# Editing an antibody Fv against a Leptospira DUF4325 domain-containing protein

Target: MTFKIFDHIGKSGLDSDKAVRFINEVVVPNSITSEEKIVLDFFGIHNVNSSFVNALFLNLFVKFGSEIVSNRLKVINCRSNIADIVEAGIDYSFERSKELIAT

Starting Fv, numbered sequentially along each chain: VH: EVQLVESGGDLVKPGGSLKLSCAASGFTFSGANMSWVRQTPDKRLEWVATIQYLGGSTYYPDSVKGRFTISRDNAKNTLYLQMSSLKSEDSAMYYCARMSPWFPTGLSYWGQGTLVTVSA VL: DIVMTQSPSSLTVTAGEKVTMSCTSSQSIPEDDDDNYELTWYQQKPGQPPKVLIYWASYRQSGVPDRFTGSGSGTDFTLTISSVQAEDLAVYYCQNYYKGPITFGGGTKLELK

Here is the predicted structure of the unmutated complex.
Amino acid sequence: MTFKIFDHIGKSGLDSDKAVRFINEVVVPNSITSEEKIVLDFFGIHNVNSSFVNALFLNLFVKFGSEIVSNRLKVINCRSNIADIVEAGIDYSFERSKELIAT
Amino acid sequence: EVQLVESGGDLVKPGGSLKLSCAASGFTFSGANMSWVRQTPDKRLEWVATIQYLGGSTYYPDSVKGRFTISRDNAKNTLYLQMSSLKSEDSAMYYCARMSPWFPTGLSYWGQGTLVTVSA
Amino acid sequence: DIVMTQSPSSLTVTAGEKVTMSCTSSQSIPEDDDDNYELTWYQQKPGQPPKVLIYWASYRQSGVPDRFTGSGSGTDFTLTISSVQAEDLAVYYCQNYYKGPITFGGGTKLELK
């Protein structure tokens, strides 16, 4: 299932609370009972900060677990200026979620 | 700023062995799927090996299975290819390449390659 | 394994012309749940490693000019360059990634007159 981030966030991902709400209110309810891919579409997102990206992906990893996210998450349509930040945030959130689960 | 730098290519005789290295920087190496791809003199591209992140599962085509071993050292951010029982058809430019587990973009980053020549 | 066959093996064209090249798989490339095909187009300029142009058959990689378009389904895929530029001189490869084996086409070399 593809989730268009622009429809919920607009062109700038700067607010970590909006990231958390997007995951909890949009992604989780539509994906928790499904085996489909979780496709996050960054089309129309012009900038992000690390706070937003980390909140988005850490919350996703915490809600689904690292195995499910690793098998189902795909990210598309990232602009070149944000792609590295987004990928770094996913990598950080993957490692961070493993620490939280280990407790 | 992603960099992949291959090394260890050399001239070897048939039946010989060689170990290639790929130094990685600019990304979280431990979270990346890594591959070796070779380009033969006729410019054909051939996949050689994949290792999944966390030192996980390894995959090979039949042409190299049993002769080549891919490995990684996440503490050193280094990918390896151990080659043995080398044949003339193994002569190629060997590229280290990265595949994101998150972006469906195929092999999105490649090194500049290291040349392996197998000749009697 | 899936064999990828590219045609033509080379093209010589004038700058500004439209170019179409094809990639045919020996088996139907499986779709995912959203009808996405695991097929990637690469561009390799002289002296450089390959770089991704198109992924999932039709999605343009970030930074790739709009003149590059991927299309197709099943066994038949195409890469189209709507108006060839001098910097498009390269070899173009298609690649299938399904069930472990990564397979590349033989390449299409694009040259300008």
């Amino acid at each position: 299932m593809t989730f268009k981030i622009f429809d919920h966030i607009g062109k700038s991902g700067l607010d970590s609370d909006k990231a958390v709400r997007f995951i909890n209110e949009v992604v989780v309810p539509n994906s928790i009972t499904s085996e489909e891919k979780i496709v996050l579409d960054f089309f129309g997102i012009h900038n992000v900060n690390s706070s937003f990206v980390n909140a988005l992906f850490l919350n996703l990893f915490v809600k689904f677990g690292s195995e499910i996210v690793s098998n189902r998450l795909k990210v598309i349509n990232c602009r070149s200026n944000i792609a590295d930040i987004v990928e770094a945030g996913i990598d950080y959130s993957f490692e961070r979620s493993k620490e939280l689960i280990a407790t | 700023e992603v960099q992949l730098v291959e090394s260890g290519g050399d001239l070897v005789k048939p039946g010989g062995s060689l170990k290639l290295s790929c130094a990685a920087s600019g990304f979280t190496f431990s979270g990346a799927n890594m591959s070796w791809v070779r380009q033969t003199p006729d410019k054909r591209l051939e996949w050689v090996a994949t290792i999944q992140y966390l030192g996980g599962s390894t995959y090979y085509p039949d042409s190299v299975k049993g002769r080549f071993t891919i490995s990684r050292d996440n503490a050193k951010n280094t990918l390896y290819l151990q080659m043995s029982s080398l044949k003339s058809e193994d002569s190629a430019m060997y590229y280290c390449a990265r595949m994101s587990p998150w972006f469906p973009t195929g092999l999105s980053y490649w090194g500049q390659g290291t040349l392996v020549t197998v000749s009697a | 394994d899936i064999v990828m066959t590219q045609s033509p093996s080379s093209l010589t064209v004038t700058a500004g012309e439209k170019v179409t090249m094809s990639c045919t798989s020996s088996q139907s490339i499986p779709e995912d749940d959203d009808d996405n095909y695991e097929l990637t187009w690469y561009q390799q300029k002289p002296g450089q490693p390959p770089k991704v142009l198109i992924y999932w058959a039709s999605y343009r990689q970030s930074g790739v000019p709009d003149r590059f378009t991927g299309s197709g389904s099943g066994t038949d895929f195409t890469l189209t360059i709507s108006s060839v530029q001098a910097e498009d001189l390269a070899v173009y490869y298609c690649q299938n990634y399904y069930k472990g084996p990564i397979t590349f086409g033989g390449g299409t070399k694009l040259e300008l007159k």

All structures and changes in binding here are predictions rather than measurements.

## The CDR loops and the target's strands

Round 1. Do heavy-chain Q52Y and P101L, with light-chain D34E, make the binder less effective?

Result: Yes, predicted binding is far weaker. Heavy-chain position 52 (CDR-H2) stays off the target, and position 101 (CDR-H3) keeps its backbone hydrogen bond to target Lys74. Light-chain position 34 (CDR-L1) loses only faint contact. These contacts do not explain the drop, though replacing proline may loosen CDR-H3.

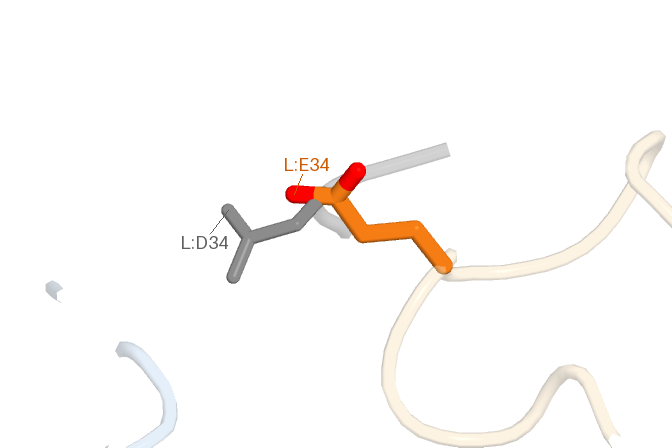
Light-chain D34E, old binder overlaid on the new pose, with the old side chain gray, the new one orange and no target residue (blue in these close-ups) near enough to draw. Dashes in these pictures mark polar contacts in a single prediction; some don't hold up in repeat predictions, and the text doesn't count them.

Round 2. Do heavy-chain N33H and light-chain D34E improve complementarity with the target?

Result: No, predicted binding worsens. Heavy-chain position 33 (CDR-H1) has no stable contact before or after. The longer light-chain Glu34 rests against target Met1 and hydrogen-bonds to the Thr2 backbone, but also approaches the like-charged Glu36. Either that repulsion or the histidine could be responsible.

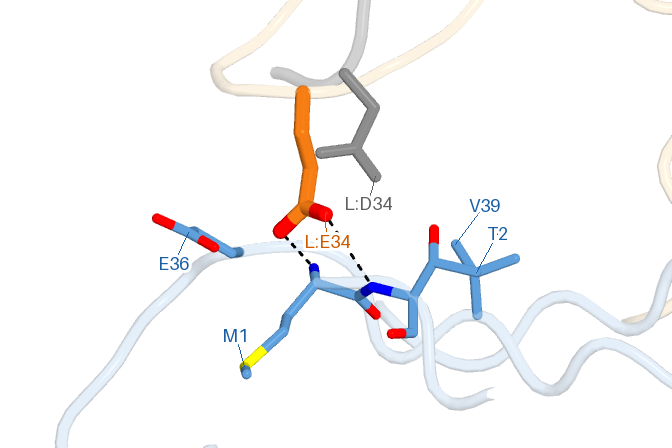
Light-chain D34E with target Met1, Thr2, Glu36 and Val39.

Round 3. Is affinity lost or gained with heavy-chain R98Q and W102D plus light-chain D34L?

Result: Much predicted affinity is lost, and the variant cannot be placed reliably. In the incumbent, the best design so far, heavy-chain Arg98 forms a salt bridge with target Glu87. Heavy-chain Trp102, also in CDR-H3, lies among target Phe61, Val69, Leu73, Ile90 and Phe94 and hydrogen-bonds to Asp91. A small, charged aspartate probably suits that oily site poorly, though the edits are not separated.

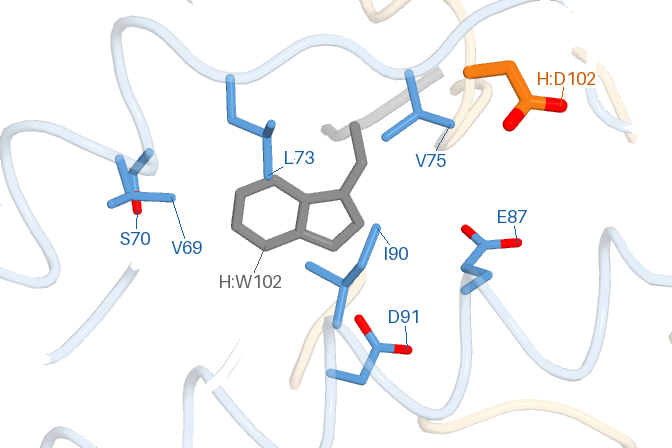
Heavy-chain W102D laid onto the earlier pose, with target Val69, Leu73, Ile90 and Asp91.

## The helical face and the flanking loops

Round 4. Do heavy-chain G31L and light-chain D33K make the binder less effective?

Result: No, it is predicted to be more effective and becomes the incumbent. In CDR-H1, heavy-chain Leu31 reaches helical target residues Asp91 and Phe94, where glycine offered no side chain. Light-chain Asp33 sat against the like-charged target Glu36, whereas Lys33 makes no lasting contact. Added packing and relieved repulsion may both help.

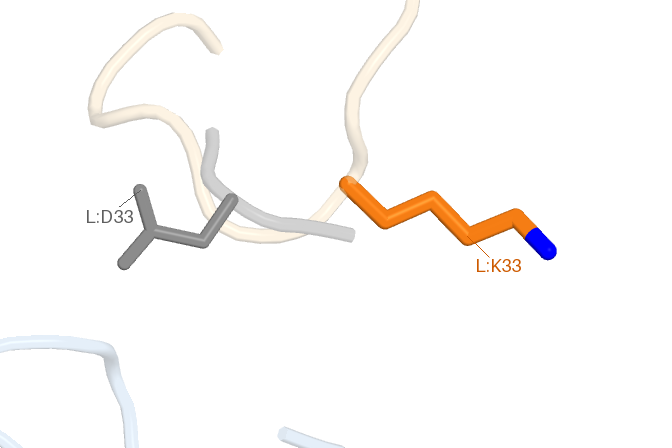
Light-chain D33K, old binder overlaid on the new pose, with no target residue near enough to draw.

Round 5. Is the fit improved by heavy-chain R98H with light-chain N36D, Y59G and S62A?

Result: No, predicted binding worsens sharply. Heavy-chain His98 loses the salt bridge to target Glu87, and heavy-chain Ser100 loses its hydrogen bond there too. In the light chain, Asp36 drops a faint contact with target Lys37, Gly59 gives up packing on target Ile76 and Asn77, and Ala62 loses the hydrogen bonds to target Ser80. The losses probably add up.

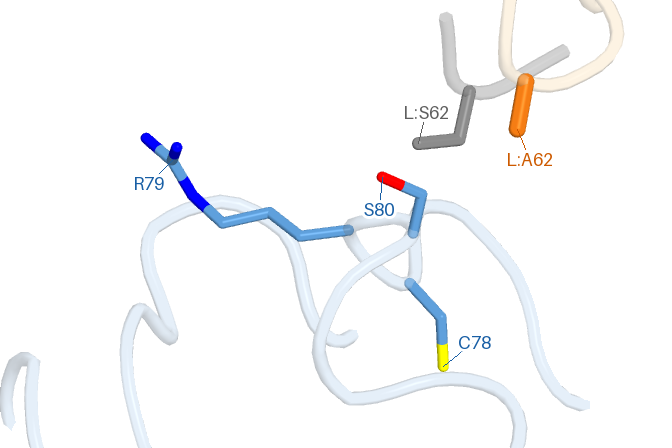
Light-chain S62A with target Cys78, Arg79 and Ser80.

Round 6. Does affinity fall or rise with heavy-chain T58I and light-chain E31V, S58R and Y97D?

Result: Predicted affinity rises, and this variant becomes the incumbent. None of these positions, in CDR-H2 and the light-chain CDRs, holds a target contact before or after. Light-chain Lys33 now forms a salt bridge with target Glu36, however, and heavy-chain Pro104 meets target Lys74. The benefit seems indirect, perhaps through loop positioning.

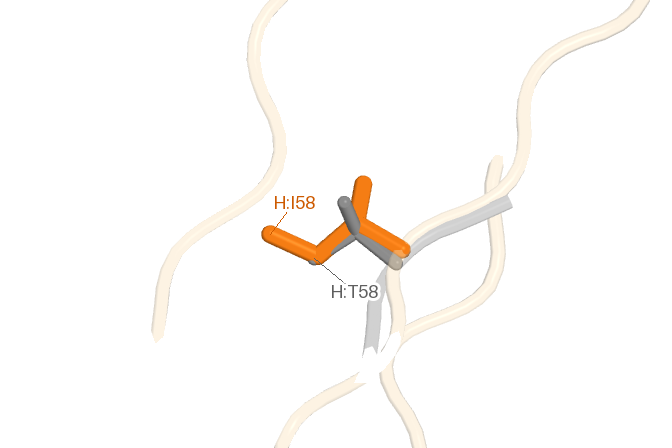
Heavy-chain T58I, with no target residue near enough to draw.

## The surface around target Ile76

Round 7. Do heavy-chain T28V and light-chain D34I and Y55F make the binder less effective?

Result: Yes, far less effective in the prediction. Heavy-chain Val28 (CDR-H1) still touches target Asp91 but loses threonine's hydrogen bond. Light-chain Ile34 loses aspartate's bond to target Thr2. At light-chain framework position 55, removing the hydroxyl coincides with loss of both the bond to the target's Asn77 backbone and packing on Ile76. Each edit removes a polar partner, plausibly at a cost.

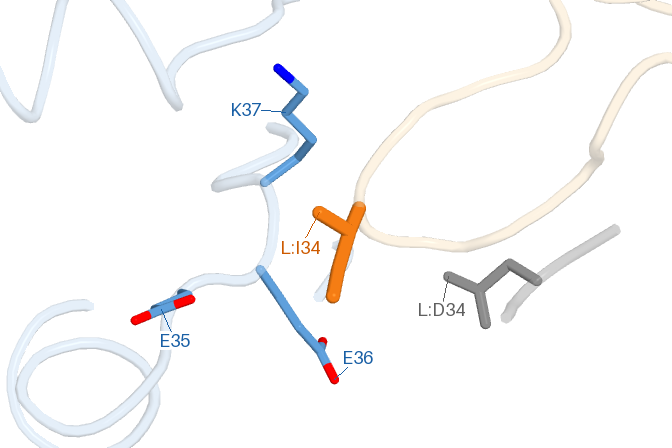
Light-chain D34I, old binder overlaid on the new pose, with target Glu35, Glu36 and Lys37.

Round 8. Do light-chain K33Y and Y59F improve complementarity?

Result: No, modelled binding is much worse. Light-chain Tyr33 still lies against target Glu36 but, being uncharged, cannot form the salt bridge. Light-chain Phe59 (CDR-L2) keeps its contact with target Ile76, while light-chain Trp56 slips off target Lys37. The lost charge may matter, but the contacts only partly explain so large a fall.

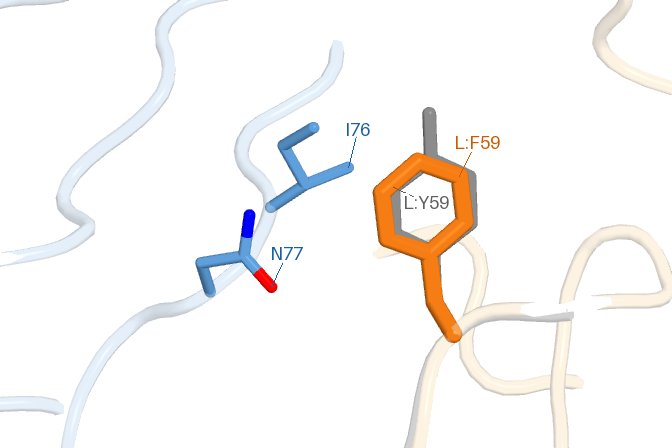
Light-chain Y59F with target Ile76 and Asn77.

Round 9. Does a variant with heavy-chain T28I and light-chain W56G, Y59L and S62T lose or gain affinity?

Result: It is predicted to lose a great deal, and no dependable pose emerges. In the incumbent's CDR-L2, Trp56 covers target Lys37, Val39, Lys74 and Ile76, Tyr59 also meets Ile76, and Ser62 bonds to the Ser80 backbone. Glycine cannot replace that broad ring, making W56G the likeliest cause, although T28I also removes the group that bonded to target Asp91.

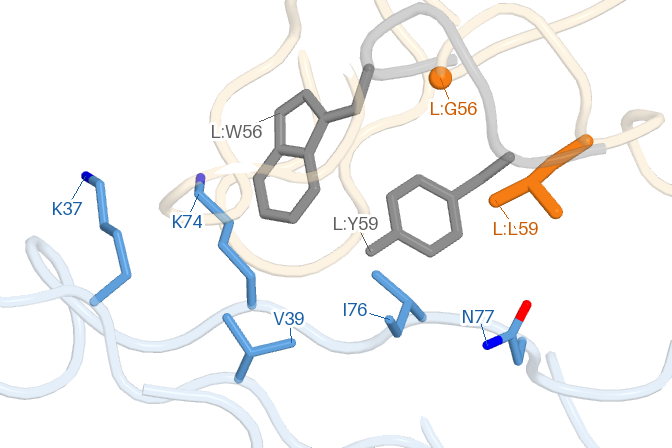
Light-chain W56G and Y59L with target Lys37, Val39, Lys74 and Ile76.

## CDR-L1 and CDR-H3

Round 10. Do heavy-chain T28V and light-chain D34H make the binder less effective?

Result: No, it is predicted to be about equally effective, and the incumbent stays. Heavy-chain Val28 only grazes target Asp91, while light-chain His34 hydrogen-bonds to target Glu36 in place of Thr2. T28V is tolerated here, which suggests that round 7 suffered mainly from D34I, Y55F or both.

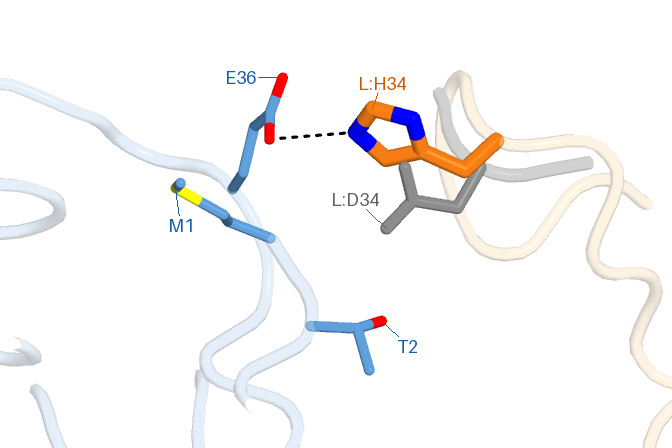
Light-chain D34H with target Met1, Thr2 and Glu36.

Round 11. Is the fit improved by heavy-chain F103L and P104R?

Result: No, predicted binding is far worse, with no trustworthy placement. In the incumbent's CDR-H3, Phe103 nestles against target Val75, Ala83, Val86 and Glu87, and Pro104 against Lys74 and Ile76. Leucine may underfill the first site, while arginine may loosen the loop and bring positive charge near target Lys74.

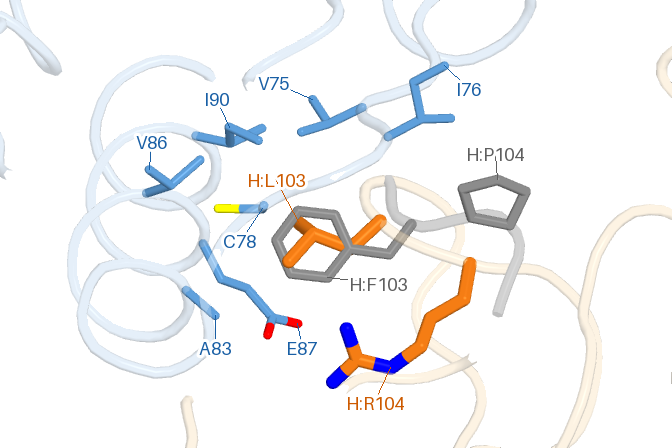
Heavy-chain F103L and P104R with target Val75, Ile76, Ala83, Val86 and Glu87.

Round 12. Is affinity lost or gained with light-chain I29L, D34E and P101R?

Result: Predicted affinity is gained, giving a new incumbent. Light-chain positions 29 (CDR-L1) and 101 (CDR-L3) remain off the target. Where aspartate bonded only to target Thr2, light-chain Glu34 packs against Met1 and Thr2 and bonds to both backbones. Light-chain Asp32 meets target Lys37, though the Lys33 salt bridge lapses. Glutamate's reach may help, but D34E also featured in the declines of rounds 1 and 2, so its setting or companion edits seem to matter.

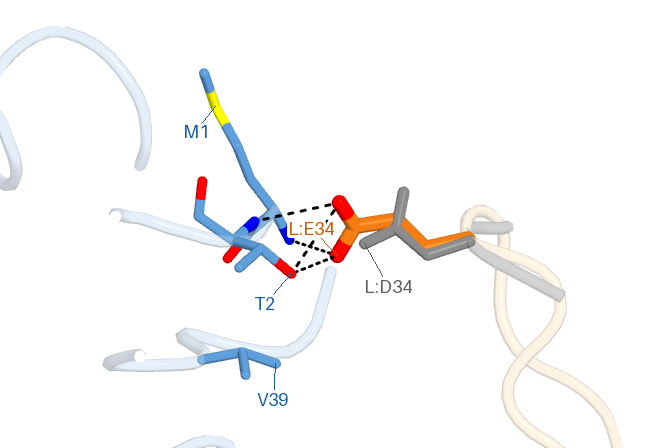
Light-chain D34E with target Met1, Thr2 and Val39.

## The heavy-chain loops and the target's helices

Round 13. Do heavy-chain G56S and S108D make the binder less effective?

Result: No, predicted binding is about the same, so the incumbent stays. Neither position, in CDR-H2 and CDR-H3 respectively, engages the target. Heavy-chain Thr28 regains its bond to target Asp91 and light-chain Lys33 its salt bridge, perhaps offsetting packing lost at target Ala83, Phe94 and Glu95.

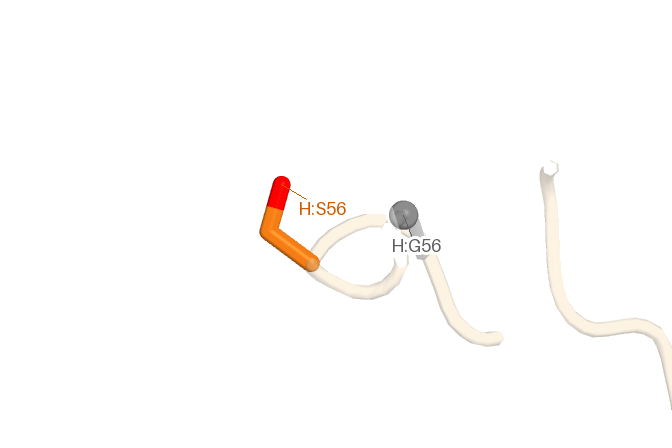
Heavy-chain G56S, with no target residue near enough to draw.

Round 14. Do heavy-chain G56S and M99Q, with light-chain I102L, improve complementarity?

Result: No, predicted binding is essentially unchanged, and the edits are not kept. These positions, in CDR-H2, CDR-H3 and CDR-L3, lack stable target contacts throughout. The same polar links return as in round 13, while light-chain packing on target Lys37 and Arg79 is reduced. Heavy-chain Ser56 again appears tolerated.

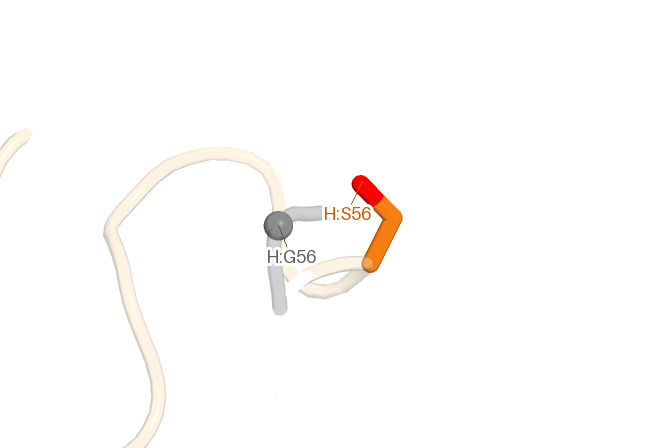
Heavy-chain G56S, with no target residue close enough to show.

Round 15. Does affinity fall or rise with heavy-chain L31W and R98V plus light-chain K33Y and W56G?

Result: Predicted affinity falls steeply, and the pose is uncertain. Heavy-chain Val98 cannot pair with target Glu87, and light-chain Gly56 cannot cover the strands around target Ile76. Heavy-chain Trp31 may crowd target Asp91 and Glu95, where leucine fitted, and light-chain Tyr33 removes the charge beside target Glu36. No single edit can be blamed.

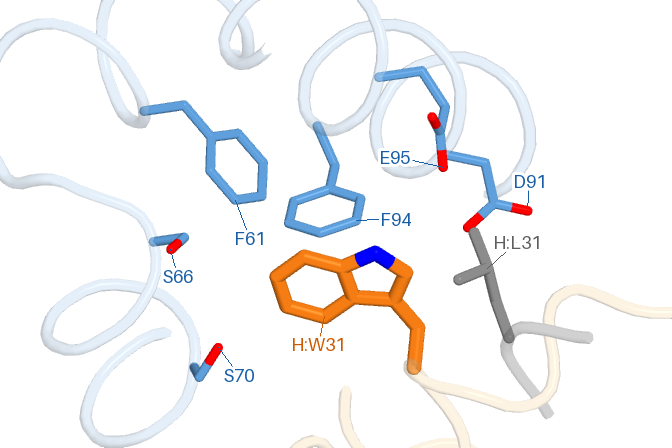
Heavy-chain L31W with target Asp91, Phe94 and Glu95.

Round 16. Do heavy-chain L54D and light-chain Y98D make the binder less effective?

Result: No, it is modelled as about equally effective, and the incumbent stays. Heavy-chain Asp54 (CDR-H2) gives up leucine's packing on target Phe94, while light-chain position 98 (CDR-L3) stays out of contact. That packing seems dispensable, or is offset as heavy-chain Thr28 again bonds to target Asp91.

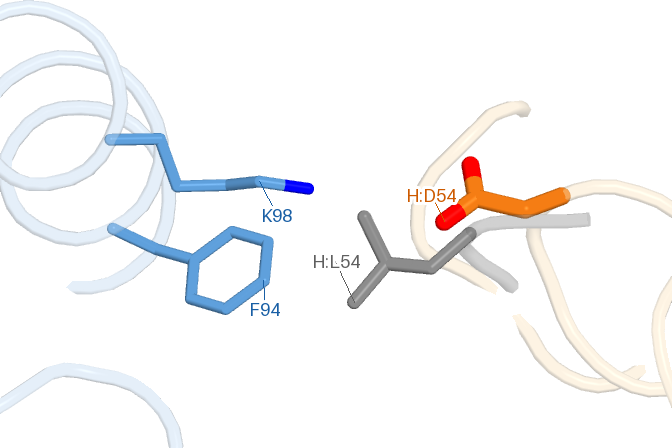
Heavy-chain L54D with target Phe94 and Lys98.

Round 17. Is the fit improved by heavy-chain R98H, P101E and W102Y with light-chain W56G?

Result: No, predicted binding is much worse, and the complex cannot be modelled with confidence. Heavy-chain His98 is shorter than the arginine that reached target Glu87, Glu101 lacks proline's rigidity, and Tyr102 may underfill the tryptophan's hydrophobic site. Light-chain Gly56 again removes the ring covering target Ile76. Several anchors probably weaken together.

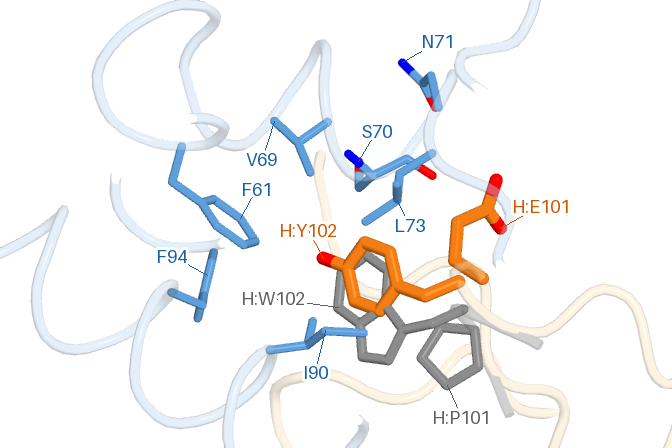
Heavy-chain W102Y and P101E with target Phe61, Ser70, Leu73 and Ile90.

## The whole interface

The best design comes from round 12 and is predicted to bind far better than the start, with a confidently modelled interface. It carries heavy-chain G31L and T58I, and light-chain I29L, E31V, D33K, D34E, S58R, Y97D and P101R.

Final Fv: VH: EVQLVESGGDLVKPGGSLKLSCAASGFTFSLANMSWVRQTPDKRLEWVATIQYLGGSIYYPDSVKGRFTISRDNAKNTLYLQMSSLKSEDSAMYYCARMSPWFPTGLSYWGQGTLVTVSA VL: DIVMTQSPSSLTVTAGEKVTMSCTSSQSLPVDKEDNYELTWYQQKPGQPPKVLIYWARYRQSGVPDRFTGSGSGTDFTLTISSVQAEDLAVYYCQNDYKGRITFGGGTKLELK

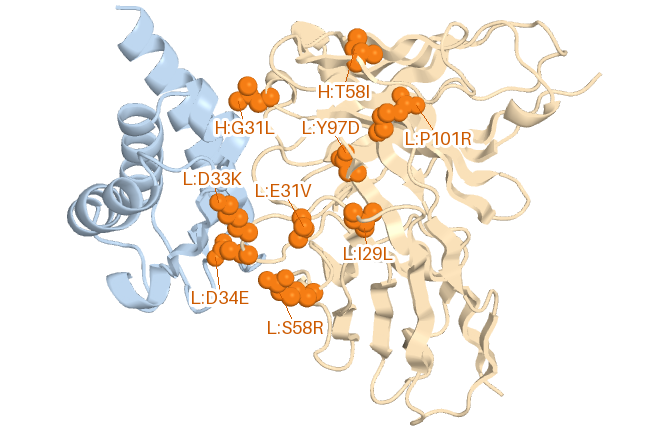
The final complex, with the target pale blue, the binder pale orange and side chains that differ from the start as orange spheres.

Edits always came in groups, so individual preferences remain inferences. The predictions favor a CDR-H3 with large aromatics: Trp102 against target Phe61, Leu73 and Ile90, pairing its backbone with Val75, and Phe103 against Val75, Ala83 and Val86. Heavy-chain Pro101 and Pro104 may brace this loop, while Arg98 and Ser100 supply charge and a hydrogen bond to target Glu87. A medium-sized hydrophobic residue at heavy-chain position 31 suits the nearby helix.

On the light chain, they favor aromatic Tyr55, Trp56 and Tyr59 around target Ile76, with the Tyr55 and Ser62 hydroxyls available to the backbone at target Asn77 and Ser80. CDR-L1 fares best with lysine at 33 near target Glu36, acidic Asp32 and Glu38 facing target Lys37, and a hydrogen-bonding side chain at 34 near the target's N-terminus.

The predictions argue against shrinking the aromatic anchors, replacing heavy-chain Arg98 or the CDR-H3 prolines, placing acid against target Glu36, or making light-chain position 34 purely hydrophobic. Heavy-chain positions 28, 54 and 56 appear more forgiving.